User: The target is a phosphoribosyl-dephospho-CoA transferase from Alphaproteobacteria, possibly just one domain of it. I have a 94-residue minibinder against it.

Target sequence: MPDALGRHQMVRVAPAAWRTLLMRRPEYDGLPYVADWAERNWPLVVRRPAGGEAGIPMGLPLPPAQGKRRLSFVLEASALRAIAPPPRLAEAAPAASPEWQPTLRRLLDLDPEVRTFGSLAWQHLTGLPYLSPTSDIDLLWRLDGAPEALLAGLSTIASEAPMRIDGECLGAGGMAVQWRELAEGMPEILAKDARGVSLVARSDFLAGAGC

Starting binder: KKKKLSPKQAENLRNLLWVLSDDDDNWFITDDEFKEGLESLLELLDEDNKEIRKILKELIKGEADGIDKDEVKDKLDPSTKRKLMKKIVSLLEQ

Co-folded model of the target and the binder:
């Protein structure tokens, strides 16, 4: 997998390449939105490879009204048009309900550069209804310095929020840890990277992140 | 530490670990593969893990006709999920 294609990265495919991909997947014929997905400039997301796949593993989650269907594709590197991180929360926030807005403002005050993935990101990017009344917000923080202020702020915001606040803190090499694990202060934490999940020392993860 | 991991058990545990650790990045793992992960973990746990074994037995028994991995994930409290994941990582890293 190319170095730029880490967890949560989103990619776009030229419409001609997309039509070629769909010709190889007749089981996806007739599904809503899929045929013109690329023409609408909507992205795919990087997923973990299944065994025996040759190429870049990509996914397309349909809105919940389509039964939470998750479509799977394998792409050749030559088909990629663009690679981007998930959207910034500041860009995606208008797609969220009014009830979320005070909490989103607090999250942005805490870290203006925070990004979002999951349902809010997809609703922002497509305009389709991915969010439900019981949706979580999924956030992605890049650790850069003293994480304790971030984690304390997150704990306070989460205790008062109308939704569950999930998300990952990114360290070196695309390694990520759930924010609550860092907030707990345990000496060993679960970290995820492109290779899988491992148990690492909290201090090693933070040092790698520049903390 | 007397347990030995077959290649199949290791694959089953990796699938289970991935599902428990990431809500959105597990869509290539089927409900059957998730169940195989639970079964493999149960086989590998010894008597010192009675609480975890009981939880796994209840999860497997309750879903005998078809496990729904998303539903199981939602039933597990974060502390139990963390205990399971740490145990799986420990078994894989032997």
């Amino acid at each position: 997998m190319p170095d730029a294609l880490g967890r949560h990265q989103m990619v776009r495919v030229a419409p001609a390449a997309w039509r070629t991909l769909l010709m190889r997947r007749p089981e996806y014929d007739g599904l809503p939105y899929v045929a013109d997905w690329a023409e609408r400039n909507w992205p795919l997301v990087v997923r973990r490879p299944a065994g025996g796949e040759a190429g870049i593993p990509m996914g397309l989650p349909l809105p919940p009204a389509q039964g939470k269907r998750r479509l799977s594709f394998v792409l050749e590197a030559s088909a990629l048009r663009a690679i981007a991180p998930p959207p910034r929360l500041a860009e995606a926030a208008p797609a969220a309900s009014p009830e979320w807005q005070p909490t989103l403002r607090r999250l942005l005050d805490l870290d203006p550069e925070v990004r979002t993935f999951g349902s809010l990101a997809w609703q922002h990017l497509t305009g389709l209804p991915y969010l439900s009344p019981t949706s979580d917000i999924d956030l992605l923080w890049r650790l850069d310095g003293a994480p304790e202020a971030l984690l304390a702020g997150l704990s306070t915001i989460a205790s008062e929020a109308p939704m569950r606040i999930d998300g990952e803190c990114l360290g070196a090499g695309g390694m990520a840890v759930q924010w609550r694990e860092l907030a707990e202060g345990m000496p060993e934490i679960l970290a995820k990277d492109a290779r899988g999940v491992s148990l690492v020392a909290r201090s090693d993860f933070l040092a790698g992140a520049g903390c | 530490k007397k347990k030995k991991l077959s290649p199949k058990q290791a694959e089953n545990l990796r699938n289970l670990l991935w599902v428990l650790s990431d809500d959105d990045d597990n869509w290539f793992i089927t409900d059957d593969e998730f169940k195989e992960g639970l079964e493999s973990l149960l086989e590998l746990l010894d008597e010192d893990n009675k609480e975890i074994r009981k939880i796994l037995k209840e999860l497997i028994k309750g879903e005998a006709d078809g496990i729904d991995k998303d539903e199981v994930k939602d039933k597990l409290d974060p502390s139990t999920k963390r205990k399971l994941m740490k145990k799986i990582v420990s078994l894989l890293e032997q």

What is the site like?

Advisor: It is mostly strands and loops. The target offers a largely nonpolar patch around Val45, Leu60 and Pro61, edged by Arg47 and Arg70, and another formed by Leu190, Val197 and Leu199. A helix presents acidic Glu181 and Glu184. All structures and binding effects here are computed predictions, not measurements. Each mutant is made from, and compared with, the incumbent, the best design so far.

User: Binder loop residue Asp22 has no steady contact, while Arg82 in helix 5 forms salt bridges with target Glu181 and Glu184. Any predicted binding penalty from D22N with R82E?

Advisor: Yes, a penalty, so the starting design stays. No reliable bound arrangement emerges. Placing a carboxylate opposite two glutamates plausibly causes repulsion, though D22N may contribute.

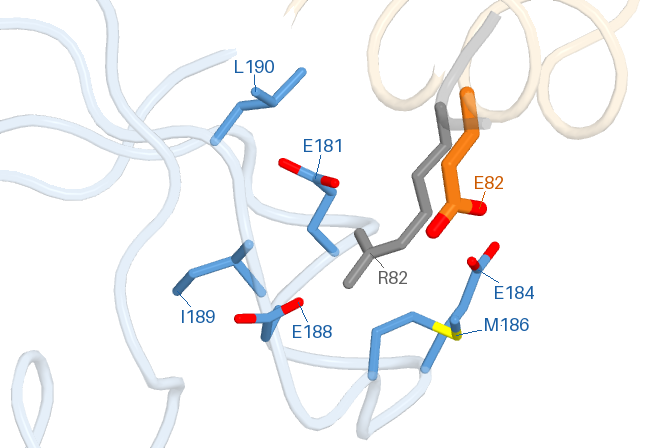
R82E by target Glu181 and Glu184, with the old side chain gray, the new one orange and target residues blue, as in all close-ups. In every panel, a dashed line is a polar contact in that particular model; the discussion ignores those that don't recur across predictions.

User: Phe28, in the binder loop, rests against target Arg48 and Ala50. Statement: F28T would impair recognition of the target. True?

Advisor: Not true; predicted recognition improves, and this mutant becomes the incumbent. Thr28 keeps only the Ala50 contact. A small polar residue may suit this spot better than a ring, but the contacts don't explain the gain.

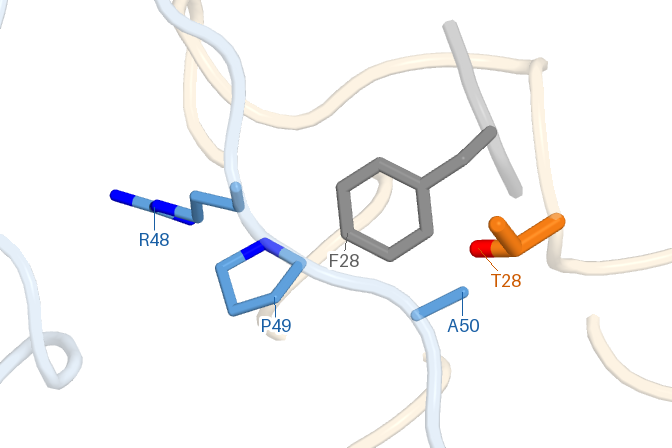
F28T with target Arg48, Pro49 and Ala50.

User: Binder Leu17 in helix 1 touches target Val197, and Lys86 in helix 5 lies against Leu190 and Leu199. Does L17M with K86G leave binding unchanged?

Advisor: No, predicted binding drops sharply, so neither is kept. Met17 still reaches Val197, but Gly86 has no steady contact. Glycine may destabilize the helix as well as uncovering the leucines, although the mutations aren't separated.

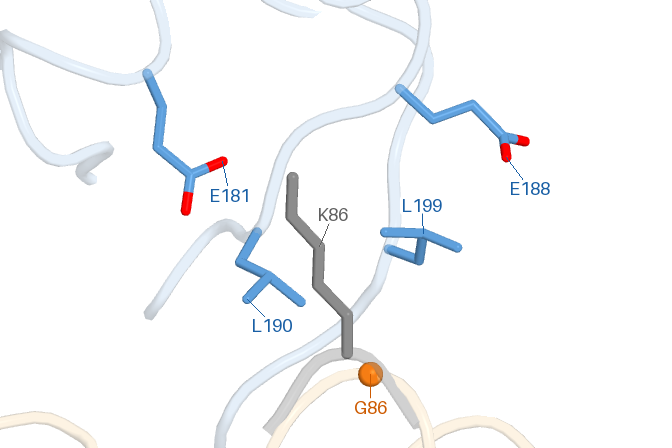
K86G with target Leu190 and Leu199.

User: Neither Asp23 in the binder loop nor Lys73 in helix 4 has a lasting target contact. Is D23T with K73L something I'd regret ordering, binding-wise?

Advisor: Not really; modelled binding is about the same, and the incumbent stays. Thr23 makes a backbone hydrogen bond to target Arg70, and binder Asp25 bonds to the backbone of target Arg48, without evident benefit. Leu73 stays off the interface.

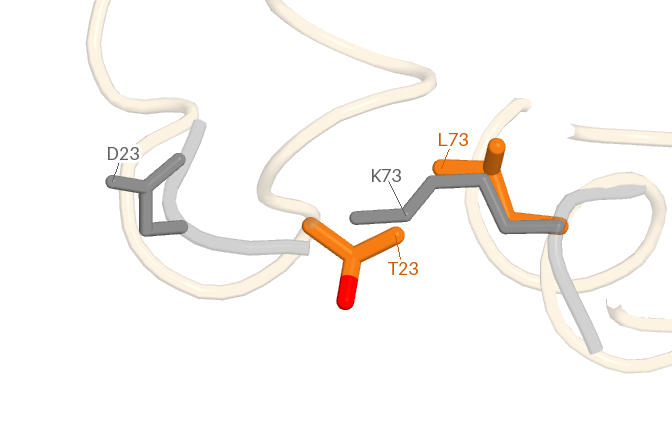
D23T and K73L, with the old binder laid onto the new pose and no target residue near enough to draw.

User: Binder Lys73 and Asp74 in helix 4 make no steady contact, and Glu93 in helix 5 grazes target Ser198 and Leu199. Any predicted penalty from K73Y, D74G and E93L?

Advisor: Yes, a penalty, and all are discarded. None of the new residues holds onto the target, so contacts explain little. A glycine within helix 4 might weaken the fold.

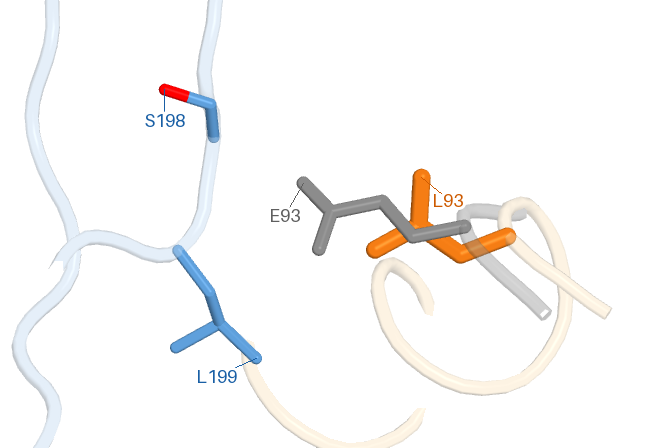
E93L with target Ser198 and Leu199.

User: Binder Leu17 meets target Val197, Thr28 meets Ala50, and Lys86 meets Leu190 and Leu199. Statement: L17Q, T28S and K86E together would impair recognition. True?

Advisor: True, predicted recognition suffers, so the incumbent stands. Gln17 keeps Val197, Ser28 only brushes Ala50, and Glu86 retains just Leu199. Binder Arg82 loses its bridge to target Glu184 while gaining a bond to the Glu188 backbone. Thinner nonpolar contact could be responsible, but no single mutation can be blamed.

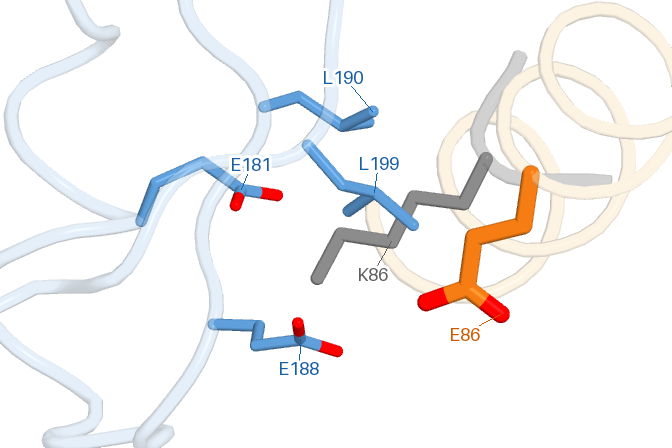
K86E with target Glu181, Glu188, Leu190 and Leu199.

User: Trp27 in the binder loop sits against target Arg47, Gly59, Arg70 and Leu71. Ser90 in helix 5 has no steady partner. Does W27F with S90K leave binding unchanged?

Advisor: No, predicted binding goes up, and both enter the incumbent. Phe27 nestles among target Val45, Arg47, Gly59, Leu60, Pro61 and Arg70, while Lys90 bridges to Glu188 and touches Leu199. Binder Asn15 and Asp24 gain hydrogen bonds to target Arg48 and Arg70, respectively. The smaller ring may seat better, though either mutation could supply the gain.

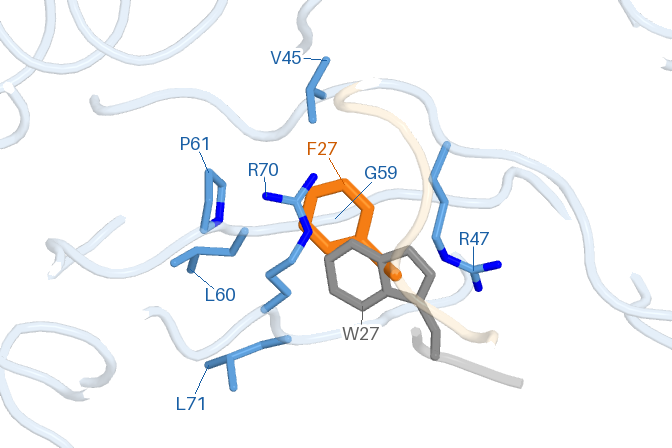
W27F among target Val45, Arg47, Gly59, Leu60, Pro61 and Arg70.

User: Binder Phe27 now fills that pocket, and Val89 in helix 5 covers target Val197, Ser198 and Leu199. Would I regret ordering F27R with V89A?

Advisor: Probably; predicted binding gets far worse, and both are dropped. The binder shifts, leaving Arg27 against target Ala50 and Ala89 just skimming Leu199. An arginine-edged pocket likely disfavors another positive charge, and alanine offers less surface than valine.

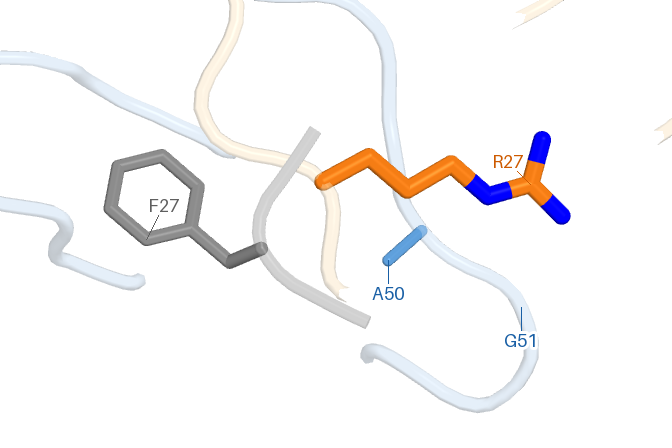
F27R by target Ala50 and Gly51, with the old binder laid onto the new pose.

User: From the same binder Phe27, between target Arg47 and Arg70, is there any predicted penalty from F27Y?

Advisor: None, and no bonus either, so phenylalanine stays. Tyr27 keeps the same pocket contacts, although binder Asp24 and Asn26 lose their backbone bonds to target Arg70. The shared benzene ring seems to be what matters.

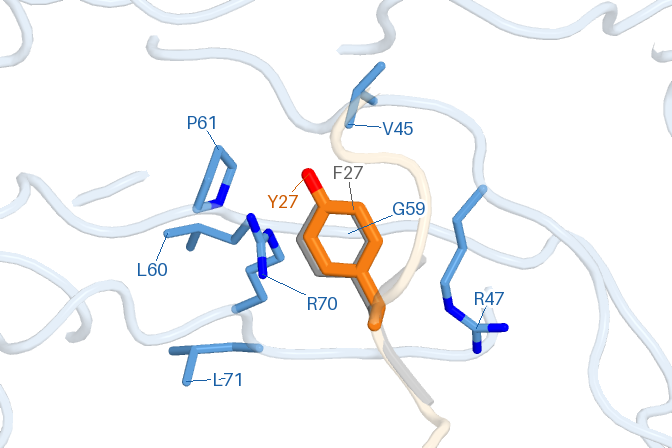
F27Y among target Val45, Arg47, Leu60, Pro61 and Arg70.

User: In the incumbent, binder Asp23 bridges to target Arg7 and Lys192 and lies near Glu168, while Phe27 occupies its pocket. Statement: D23W with F27K would impair recognition. True?

Advisor: True, predicted recognition is badly impaired, and neither is kept. Trp23 leans on target Arg7 and Arg48, and Lys27 touches only Arg70. Binder Asp25 also loses its bridge to target Arg7. Vacating the pocket is a likely cause, with the lost charge pairs possibly adding to it.

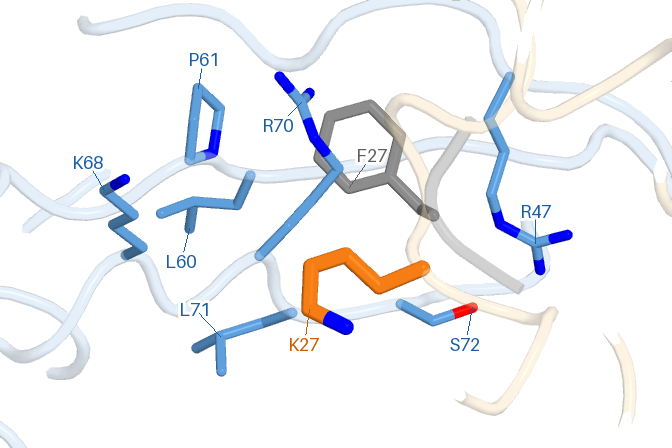
F27K with target Arg47, Leu60, Pro61 and Arg70.

User: Binder Leu17 rests on target Val197, and Phe27 spans the pocket from Val45 to Arg70. Does L17Y with F27I leave binding unchanged?

Advisor: No, computed binding falls steeply, so the incumbent remains. Tyr17 reaches target Lys192 as well as Val197, but Ile27 keeps only Arg70. Being hydrophobic may not suffice where a flat ring fits, though L17Y could share the blame.

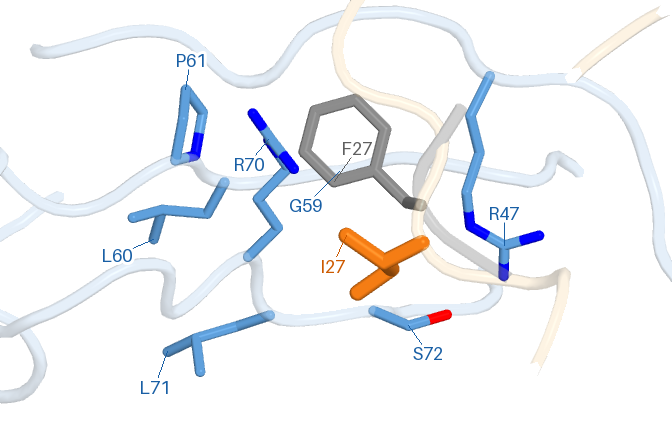
F27I with target Arg47, Leu60, Pro61 and Arg70.

User: Beside that Leu17 contact with target Val197, binder Trp18 in helix 1 lies against Arg48, Lys192 and Gly196. Would I regret ordering L17M with W18F?

Advisor: Probably; predicted binding gets worse, and both are set aside. Met17 keeps Val197, Phe18 retains only Arg48, and binder Asn15 loses its bond to that arginine. Tryptophan's breadth may be needed to span the site, but methionine isn't cleared.

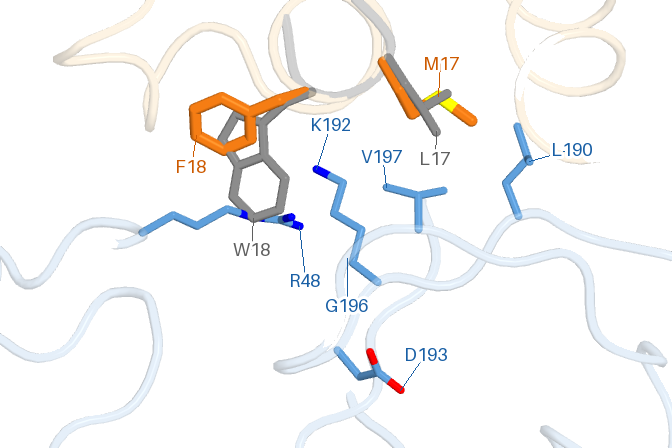
W18F and L17M with target Arg48, Lys192, Gly196 and Val197.

User: Binder Asp23 pairs with target Arg7 and Lys192. Its loop neighbor Asp24 contacts Arg70, Phe117 and Gly118 and sits near Asp138. Glu71 in helix 4 has no steady contact. Any predicted penalty from D23G, D24K and E71K?

Advisor: None; it's a bonus, and all three join the incumbent. Lys24 forms a salt bridge with target Asp138 and keeps Arg70 and Phe117. Gly23 grazes Arg70, and Lys71 stays clear. Binder Asp25 picks up target Lys192, while binder Lys90 loses its Glu188 bridge. Turning repulsion into attraction at Asp138 is a plausible explanation, though D24K isn't isolated.

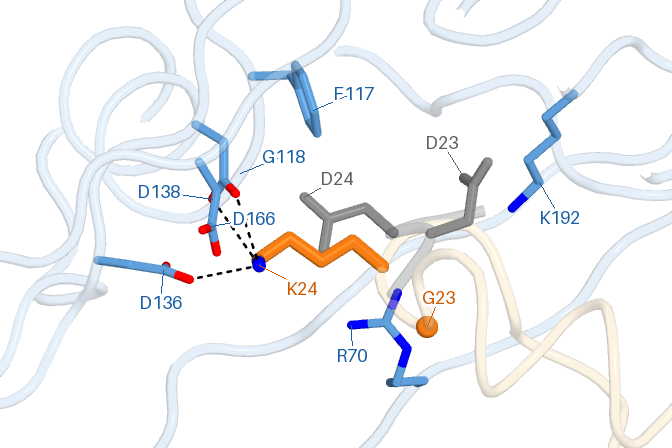
D24K and D23G with target Arg70, Phe117, Asp138 and Lys192.

User: Binder Lys86 touches target Leu190 and Leu199 and bonds to the Glu188 backbone. Val89 covers Val197 through Leu199. Statement: K86E with V89P would impair recognition. True?

Advisor: Not true; predicted recognition stays about steady, and the incumbent is retained. Glu86 only brushes Leu199, while Pro89 keeps Ser198 and Leu199. Binder Arg82 takes over the Glu188 backbone bond but loses its Glu184 bridge. The contacts don't explain this tolerance; perhaps proline costs less near the helix's end.

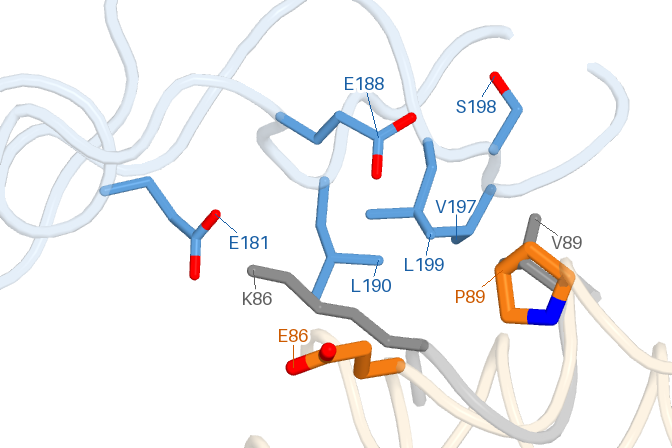
V89P and K86E with target Glu188, Leu190, Ser198 and Leu199.

User: Binder Phe27 still lies among target Val45, Leu60, Pro61 and the flanking arginines. Does F27H leave binding unchanged?

Advisor: No, predicted binding goes down, so it is rejected. His27 only skirts target Arg47, Arg48 and Arg70, and binder Asn26 loses its backbone bond to Arg70. Histidine's ring is probably too small and polar for this pocket.

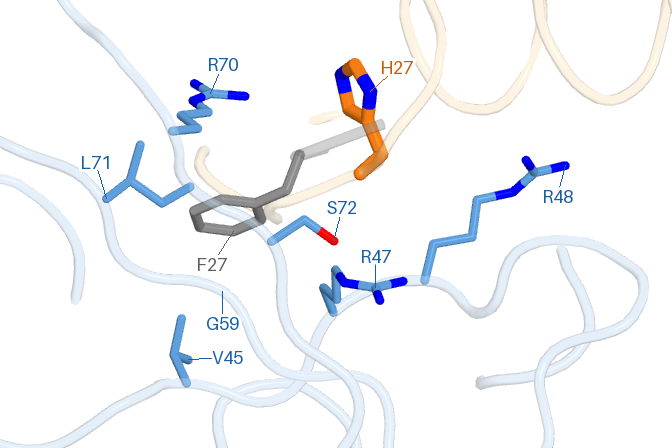
F27H with target Val45, Arg47, Arg48 and Arg70.

User: Binder Arg82 bridges to target Glu181 and Glu184, and Lys90 touches Leu199. Would I regret ordering R82K with K90L?

Advisor: Not really; expected binding is essentially unchanged, as is the incumbent. Lys82 keeps both bridges and Leu90 keeps Leu199. This suggests either positive side chain serves at 82, while charge is dispensable at 90.

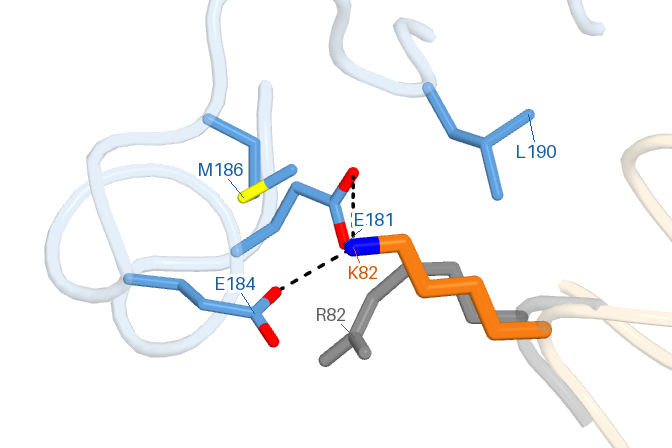
R82K with target Glu181 and Glu184.

User: With binder Leu17 on target Val197 and Phe27 in its pocket, is there any predicted penalty from L17V with F27K?

Advisor: Yes, a large one, and both are discarded. Val17 keeps Val197, but Lys27 again touches only Arg70. Binder Ser21 loses its bond to target Lys192, and binder Asp25 its bridges to Arg7 and Lys192. F27K accompanies a steep predicted loss with different partners, making it the likelier cause.

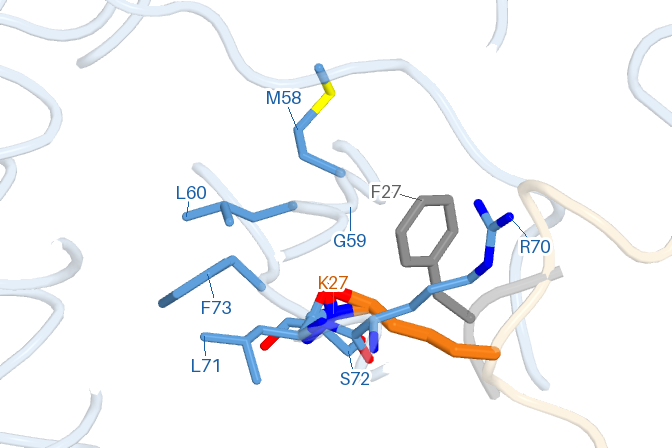
F27K with target Gly59, Leu60 and Arg70.

User: Binder Lys86 contacts target Leu190, Leu199 and the Glu188 backbone. Statement: K86R would impair recognition. True?

Advisor: Not true; modelled recognition holds steady, and lysine stays. Arg86 preserves those contacts and adds a salt bridge to target Glu181, which may bring little because binder Arg82 already pairs with it.

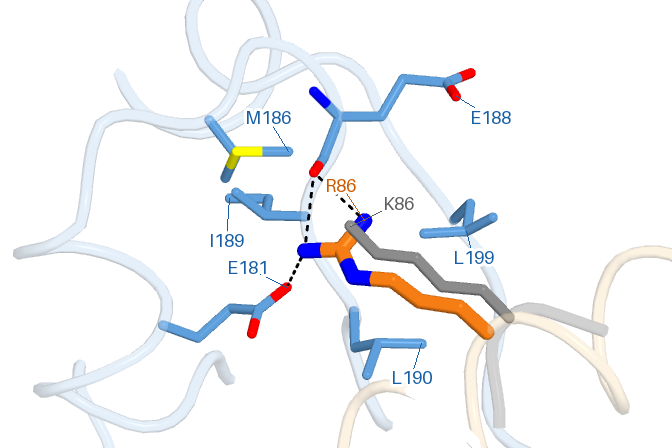
K86R with target Glu181, Glu188, Leu190 and Leu199.

User: Which design is best overall?

Advisor: The incumbent carrying D23G, D24K, W27F, F28T, E71K and S90K. Its interface is confidently modelled, and it is predicted to bind far better than the start.

Final binder: KKKKLSPKQAENLRNLLWVLSDGKDNFTITDDEFKEGLESLLELLDEDNKEIRKILKELIKGEADGIDKDKVKDKLDPSTKRKLMKKIVKLLEQ

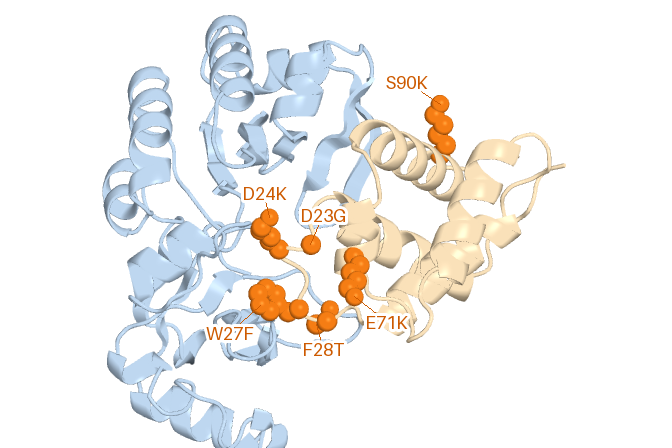
The final complex, with the target pale blue, the binder pale orange and side chains that differ from the start as orange spheres.

User: What does this target want from a binder?

Advisor: The predictions favor phenylalanine or tyrosine at binder position 27, filling the pocket between target Arg47 and Arg70, and threonine over phenylalanine at 28. They support Leu17 and Trp18 against target Val197, Arg48 and Lys192, although neither is varied alone.

The favored charges complement the target locally: binder Lys24 faces Asp138, Asp25 faces Arg7 and Lys192, and arginine or lysine at 82 faces Glu181 and Glu184. Binder Met85, Lys86, Val89 and Lys90 cover the patch around target Leu190 and Leu199, with some latitude at 86, 89 and 90.

The predictions argue against histidine at 27 and, from combined mutants, against lysine, arginine or isoleucine there, a smaller ring at 18, an acid at 82, and glycine within helices 4 and 5.